# Tracing mutations in a minibinder against a SecDF head subdomain protein

The target is a SecDF P1 head subdomain-containing protein from Celeribacter.

Target sequence: MRSLFPFLFVAVLSGCTPSKPAVSFVAKDTTSLVVYSDQIKSAKLLSPEDQYTNDTHYVISITLDDEAAQEFASFSQDRVGETIDVRVCGATVVSPYLQSAIYGGMFQMTAPDQDEAKRMRSILLGKVECPQH

Starting binder sequence: MDILAEGRALVRRLAPDGDEDRYEIKPSRDGGNYSVAVYRKEDADDPRKALAVISYSANSKRLVIFYVR

Computed backbone of the complex, before any changes:
Amino acid sequence: MRSLFPFLFVAVLSGCTPSKPAVSFVAKDTTSLVVYSDQIKSAKLLSPEDQYTNDTHYVISITLDDEAAQEFASFSQDRVGETIDVRVCGATVVSPYLQSAIYGGMFQMTAPDQDEAKRMRSILLGKVECPQH
Amino acid sequence: MDILAEGRALVRRLAPDGDEDRYEIKPSRDGGNYSVAVYRKEDADDPRKALAVISYSANSKRLVIFYVR
Repeated sequence: MRSLFPFLFVAVLSGCTPSKPAVSFVAKDTTSLVVYSDQIKSAKLLSPEDQYTNDTHYVISITLDDEAAQEFASFSQDRVGETIDVRVCGATVVSPYLQSAIYGGMFQMTAPDQDEAKRMRSILLGKVECPQH
Repeated sequence: MDILAEGRALVRRLAPDGDEDRYEIKPSRDGGNYSVAVYRKEDADDPRKALAVISYSANSKRLVIFYVR
């Protein structure tokens, strides 16, 4: 039953369009984990009172949903003692050294200024497209 | 960048009344990438029980903080 209504039934399949990639983690062996914007439970600019860093003024706190947190737990568990790349819009924004597996699905990244922090937050939440050229 | 200072700052946040002695900071390095893991002292021999990992990437000059649980 796939004859003249493939467009209607393709619309059902097309209704499964994946959300935008938000952040990816890439290992040295090129294995990657892509987290999509609909898997970001929250992305927040921290106030100074909530920051844990000694010197940083602009911190983005990211919480993954449970599924993405479990995927990152598995990804990180296999890669303790390695440096991975964290990428946004295909560009590496930080390359952390993993001293431990990460199970909680919560992490924070610094930004050099408030405008970059706001832009990165908006990209992570899928509110703004990645820049092109 | 003083990654141990970042670890101590996190410990002070976790232990507001001087209970800093209940925590241990384990530094590590891979080339120009530095990290510290923060543990409760009773858990410091088990990397799965770290509370947080703070990493500094020399290439980007950014910190990232992973909360382990």

All structures and binding outcomes described here are computed predictions, not measurements.

## 1. Leu63His

Binder Leu63, on strand 4, rests against target Thr110 and hydrogen bonds to it through the backbone. With histidine here, the variant ranks far worse than the starting design, which remains the baseline. His63 keeps the Thr110 contacts, hydrogen bonds to target Tyr52 and touches target His57, so the contacts do not explain the drop. One possibility is that a rigid ring suits this site less well than leucine does.

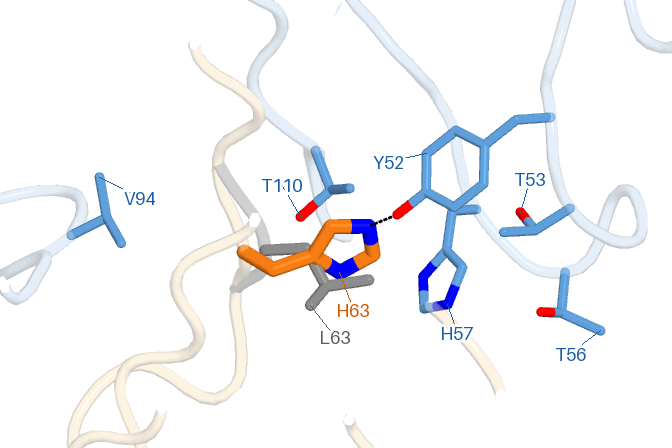
Leu63His, with the old side chain in gray, the new one in orange and target residues, including Tyr52, His57 and Thr110, in blue. In every panel, a dashed line is a polar contact in that particular model; the text counts only contacts that most of the models share.

## 2. Asn33Thr

On binder strand 2, Asn33 only grazes target Thr83 and Ser95. The threonine variant scores about level with the baseline and is not kept. Thr33 hydrogen bonds to the backbone of target Ser95 and meets Pro96 and Tyr97, while binder Val64 loses touch with Pro96. The gains and the loss may cancel.

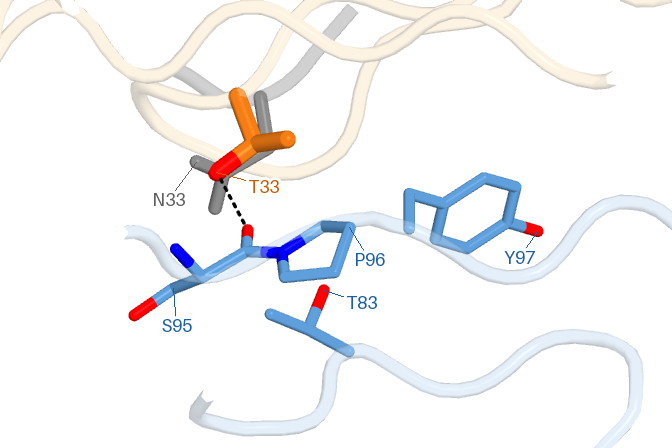
Asn33Thr beside target Thr83, Ser95, Pro96 and Tyr97.

## 3. Ser60Thr

Ser60, in a binder loop, hydrogen bonds to the backbone of target Val93. With threonine, the binder is predicted to bind more tightly, and this variant becomes the baseline.

Thr60 retains the bond and also presses against Val93. Threonine is serine with an added methyl group, so it probably supplies nonpolar contact without giving up the hydroxyl. Shifts elsewhere could also matter, as binder Phe66 now reaches target Phe25 and Val86.

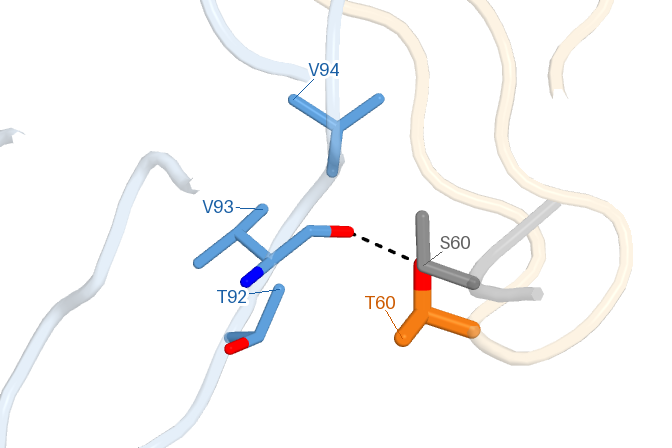
Ser60Thr with target Thr92, Val93 and Val94.

## 4. Ser57Thr

Binder Ser57 lies on strand 3, against target Val94. The same substitution here leaves the modelled interaction essentially unchanged, and serine stays. Thr57 keeps the Val94 contact and hydrogen bonds to the backbone of target Ser95. Binder Val64 regains target Pro96, but binder Phe66 loses target Val86, which suggests a rearrangement with little net benefit.

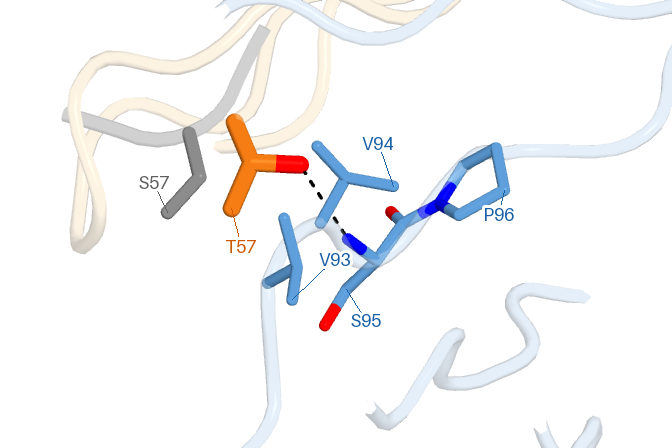
Ser57Thr next to target Val94, Ser95 and Pro96.

## 5. Leu63Tyr + Phe66Trp

Both mutations fall on binder strand 4. Leu63 pairs with target Thr110, while Phe66 sits in a hydrophobic pocket formed by target Phe25, Phe72, Val86, Pro96, Ile102 and Phe107. The variant scores far below the baseline, and both mutations are dropped.

Tyr63 and Trp66 keep the same partners, although binder Arg62 loses its bond to the Thr110 backbone. The larger rings may strain the fit. Neither mutation can be blamed alone, but the result is consistent with Leu63His in suggesting that position 63 accommodates rings poorly.

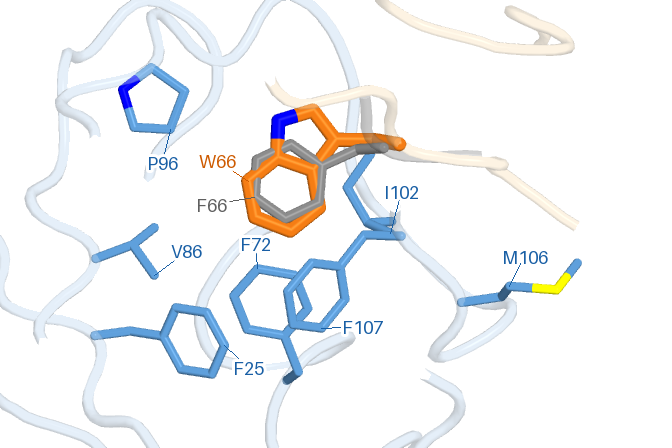
Phe66Trp among target Phe25, Phe72, Val86, Pro96, Ile102 and Phe107.

## 6. Val64Ile + Tyr67Phe

On the same binder strand, Val64 touches target Val94 and Met109. Binder Tyr67 lies against target Tyr52, Met106 and Gln108, pairing with the Met106 backbone and hydrogen bonding to Gln108. The modelled interaction gets stronger, and both mutations join Ser60Thr in the baseline.

Ile64, one carbon larger, extends its contacts to target Pro96 and Phe107. Phe67 gives up the bond to Gln108 but keeps its packing and backbone pairing. Elsewhere, binder Ser57 gains a bond to the backbone of target Ser95, and binder Arg62 loses a salt bridge to target Glu116. Fuller hydrophobic packing is a plausible cause, though the contributions of the two mutations cannot be separated.

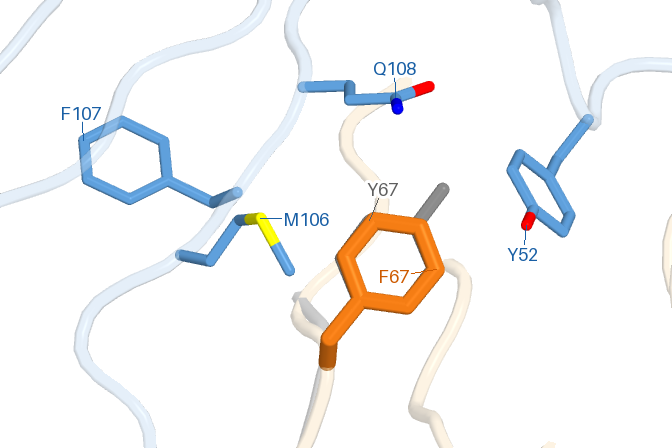
Tyr67Phe with target Tyr52, Met106, Phe107 and Gln108.

## 7. Leu10Val

Leu10, on binder helix 1, leans on Tyr52 in a target loop. Shortening it to valine makes no clear difference to the ranking, so the baseline stands. Val10 still touches Tyr52, and the smaller nonpolar side chain apparently does the same job.

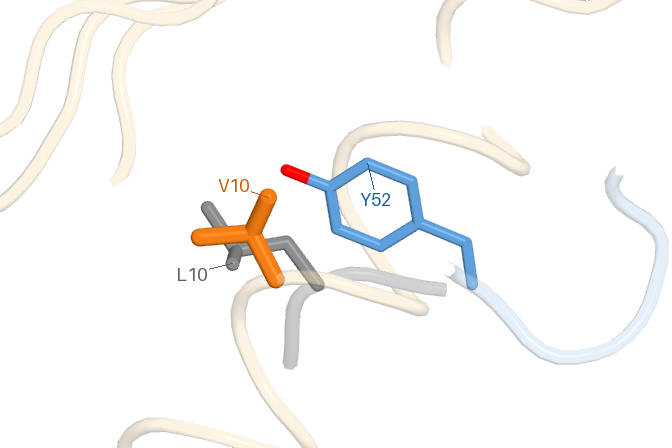
Leu10Val facing target Tyr52.

## 8. Ile65Met + Phe66Trp

Binder Ile65 touches target Tyr52 and pairs with the backbone of Gln108. Its neighbor on strand 4, Phe66, contacts target Phe72, Pro96, Ile102 and Phe107. This variant is predicted to bind more weakly and is set aside.

Met65 preserves the isoleucine's contacts, and Trp66 adds target Phe25 and Val86, so touching more residues does not guarantee a better prediction. Both variants containing Trp66 lose ground, which hints that tryptophan is too bulky for the pocket, but each carries a second mutation that could be responsible.

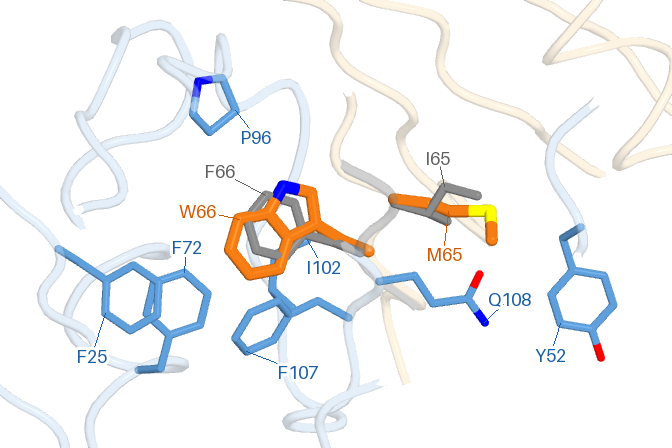
Ile65Met + Phe66Trp with target residues including Tyr52, Phe72, Pro96, Phe107 and Gln108.

## 9. Val68Ala

Just beyond strand 4, binder Val68 forms backbone hydrogen bonds with target Tyr103 and Gly104 and rests on Tyr103. Alanine ranks about the same and is not adopted. Ala68 keeps the backbone bonds and trades the Tyr103 packing for contact with target Ile102. The main chain probably matters more here than the side chain.

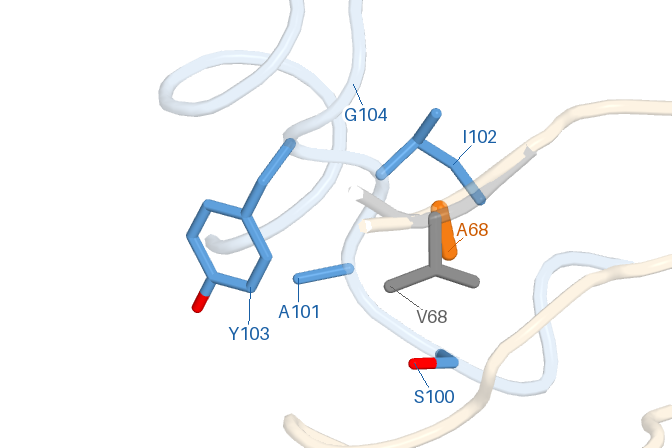
Val68Ala near target Ile102, Tyr103 and Gly104.

## 10. Leu10Met

Binder Leu10, on helix 1 against target Tyr52, now becomes methionine. The variant scores above the baseline and replaces it. Met10 has the same partner, and binder Ile65 loses its own contact with Tyr52, so the contacts offer no clear explanation. Methionine's long, flexible, sulfur-containing chain may settle on the aromatic ring better than branched leucine or valine can.

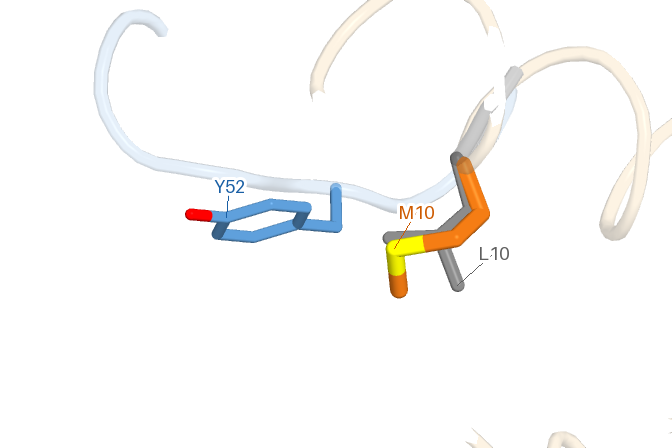
Leu10Met alongside target Tyr52.

## 11. Val68Ala

This mutation recurs on the baseline containing Met10, where binder Val68 still rests on target Tyr103 and bonds to the Tyr103 and Gly104 backbone. Predicted binding again holds roughly steady, and valine stays. As before, Ala68 keeps the backbone bonds and touches target Ile102, supporting the idea that either small nonpolar residue will serve.

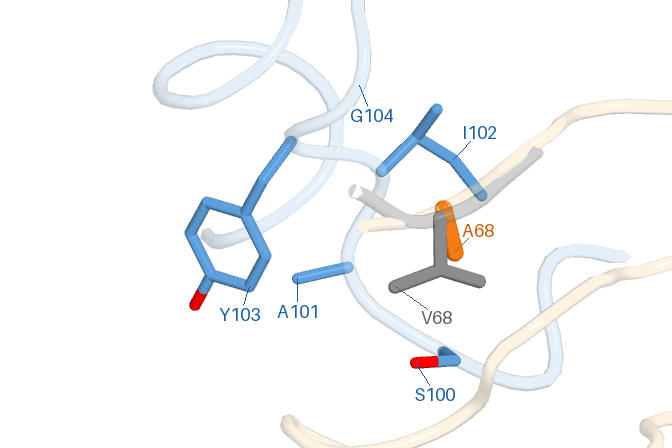
Val68Ala beside the target loop from Ser100 to Gly104.

## 12. Arg62Glu

Binder Arg62, on strand 4, touches target Val93 and Pro112 and hydrogen bonds to the Thr110 backbone. Reversing its charge leaves the ranking about where it is, and the baseline keeps arginine. Glu62 lies against target Val93 and Ala111 and forms its own hydrogen bond to Thr110. A positive charge therefore seems unnecessary at this position.

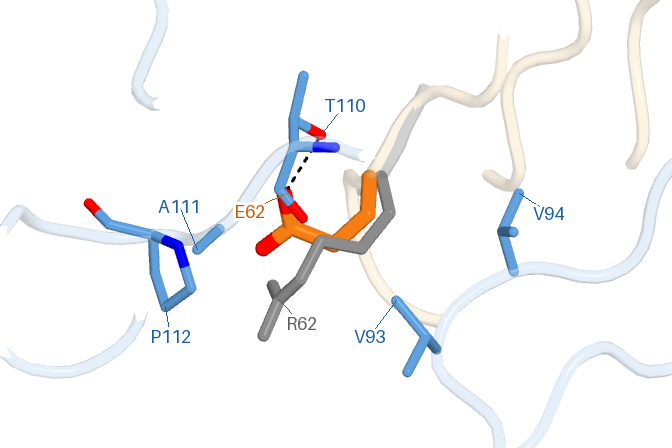
Arg62Glu with target Val93, Thr110, Ala111 and Pro112.

## 13. Arg62Lys

Lysine keeps the charge of binder Arg62 but changes the side chain that meets target Val93, Thr110 and Pro112. The modelled interaction gets weaker, and the mutation is discarded.

Lys62 touches target Val93 and Met120 and forms a salt bridge with Glu116, but has no bond to Thr110. Binder Ser35 and Ser57 also lose their hydrogen bonds to target Gln99 and Ser95, respectively. Since arginine and glutamate both bond to Thr110, that link may count for more than charge pairing.

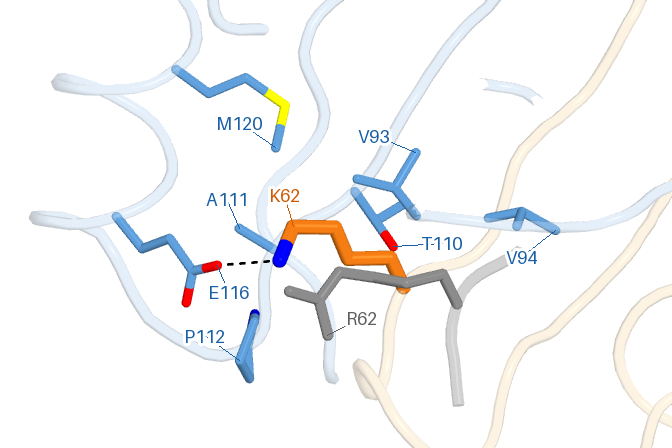
Arg62Lys with target residues including Val93, Thr110, Glu116 and Met120.

## 14. Phe67Arg

Binder Phe67, on strand 4, nestles against target Tyr52, Met106 and Gln108. The arginine variant ranks worse, so phenylalanine remains. Arg67 keeps the backbone pairing with Met106 and both touches and hydrogen bonds to Tyr52, but the packing against Met106 and Gln108 disappears. A flexible, charged side chain probably covers this patch less well than an aromatic ring.

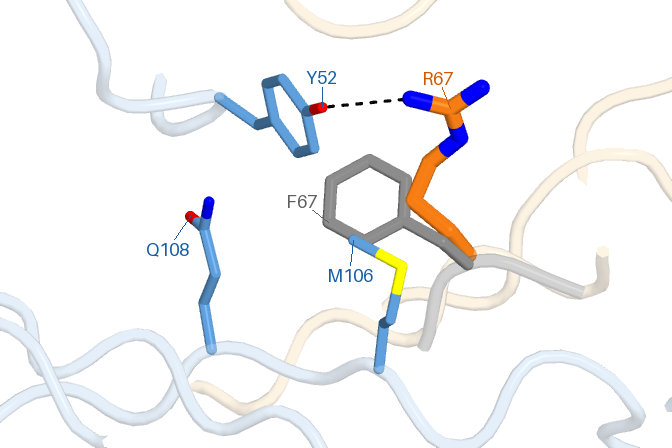
Phe67Arg next to target Tyr52, Met106 and Gln108.

## 15. Ser57Asn

In the current baseline, binder Ser57 touches target Val94 from strand 3 and hydrogen bonds to the Ser95 backbone. With asparagine, the binder is predicted to bind more weakly, and serine is retained. Asn57 still meets Val94 but lacks the bond to Ser95. Serine and threonine can both make that bond, suggesting that a hydroxyl close to the main chain has a geometry the longer amide cannot match.

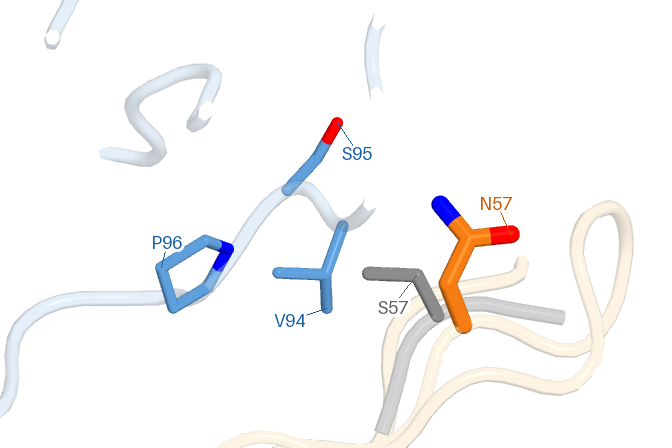
Ser57Asn against target Val94, Ser95 and Pro96.

## 16. Arg48Tyr

Arg48, in a binder loop, makes only glancing contact with target Tyr103. Tyrosine scores on a par with the baseline and is not carried forward. Tyr48 reaches target Gln77, Val80 and Ala101, and the backbones of binder Val36 and Ala37 gain bonds to target Gln99. Why these additions bring no predicted benefit is unclear.

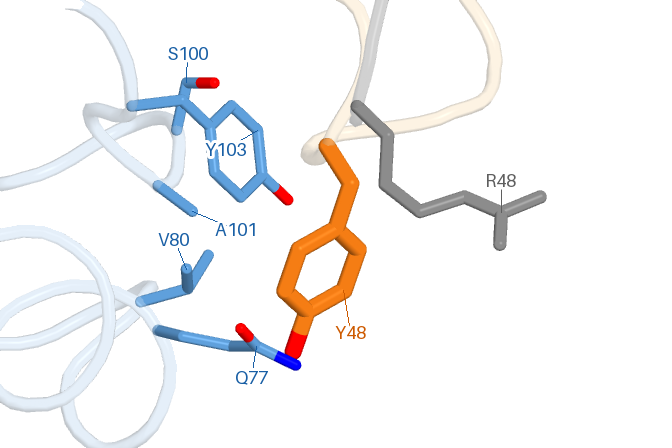
Arg48Tyr with target Gln77, Val80, Ala101 and Tyr103.

## The resulting design

The best design overall carries Leu10Met + Ser60Thr + Val64Ile + Tyr67Phe. It ranks far better than the starting binder, and its interface is predicted with confidence.

Final binder sequence: MDILAEGRAMVRRLAPDGDEDRYEIKPSRDGGNYSVAVYRKEDADDPRKALAVISYSANTKRLIIFFVR

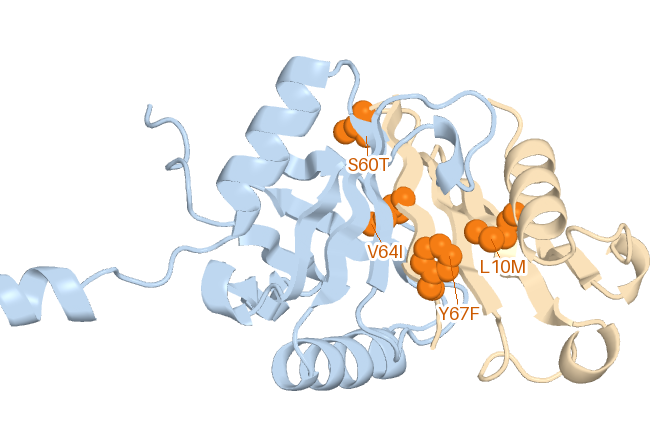
The whole final complex, with the target in pale blue, the binder in pale orange and the side chains that differ from the start as orange spheres.

## What this target wants from a binder

The predictions favor a binder strand that pairs with the target's backbone. Binder positions 63, 65 and 67 bond to target Thr110, Gln108 and Met106, and position 68, where valine and alanine do about equally well, continues the pairing to Tyr103 and Gly104. Because side chains alternate direction along a strand, binder Ile64 and Phe66 share the hydrophobic surface around target Pro96 and Phe107, while binder Phe67 covers target Tyr52, Met106 and Gln108 on the other face. Nonpolar side chains are favored on both faces, although Ile64 and Phe67 improve the prediction as a pair and are not tried separately.

Around this strand, the predictions favor methionine at binder position 10 against target Tyr52, threonine at 60 against target Val93, and a small hydroxyl side chain at 57 for the backbone of target Ser95. Binder position 62 accepts arginine or glutamate, both of which hydrogen bond to target Thr110.

The predictions argue against histidine at binder position 63, lysine at 62, arginine at 67 and asparagine at 57. Tyrosine at 63, methionine at 65 and tryptophan at 66 are also suspect, though they appear only in paired mutations. On the whole, the favored mutations are modest ones that seem to refine nonpolar packing while preserving hydrogen bonds to the target's backbone.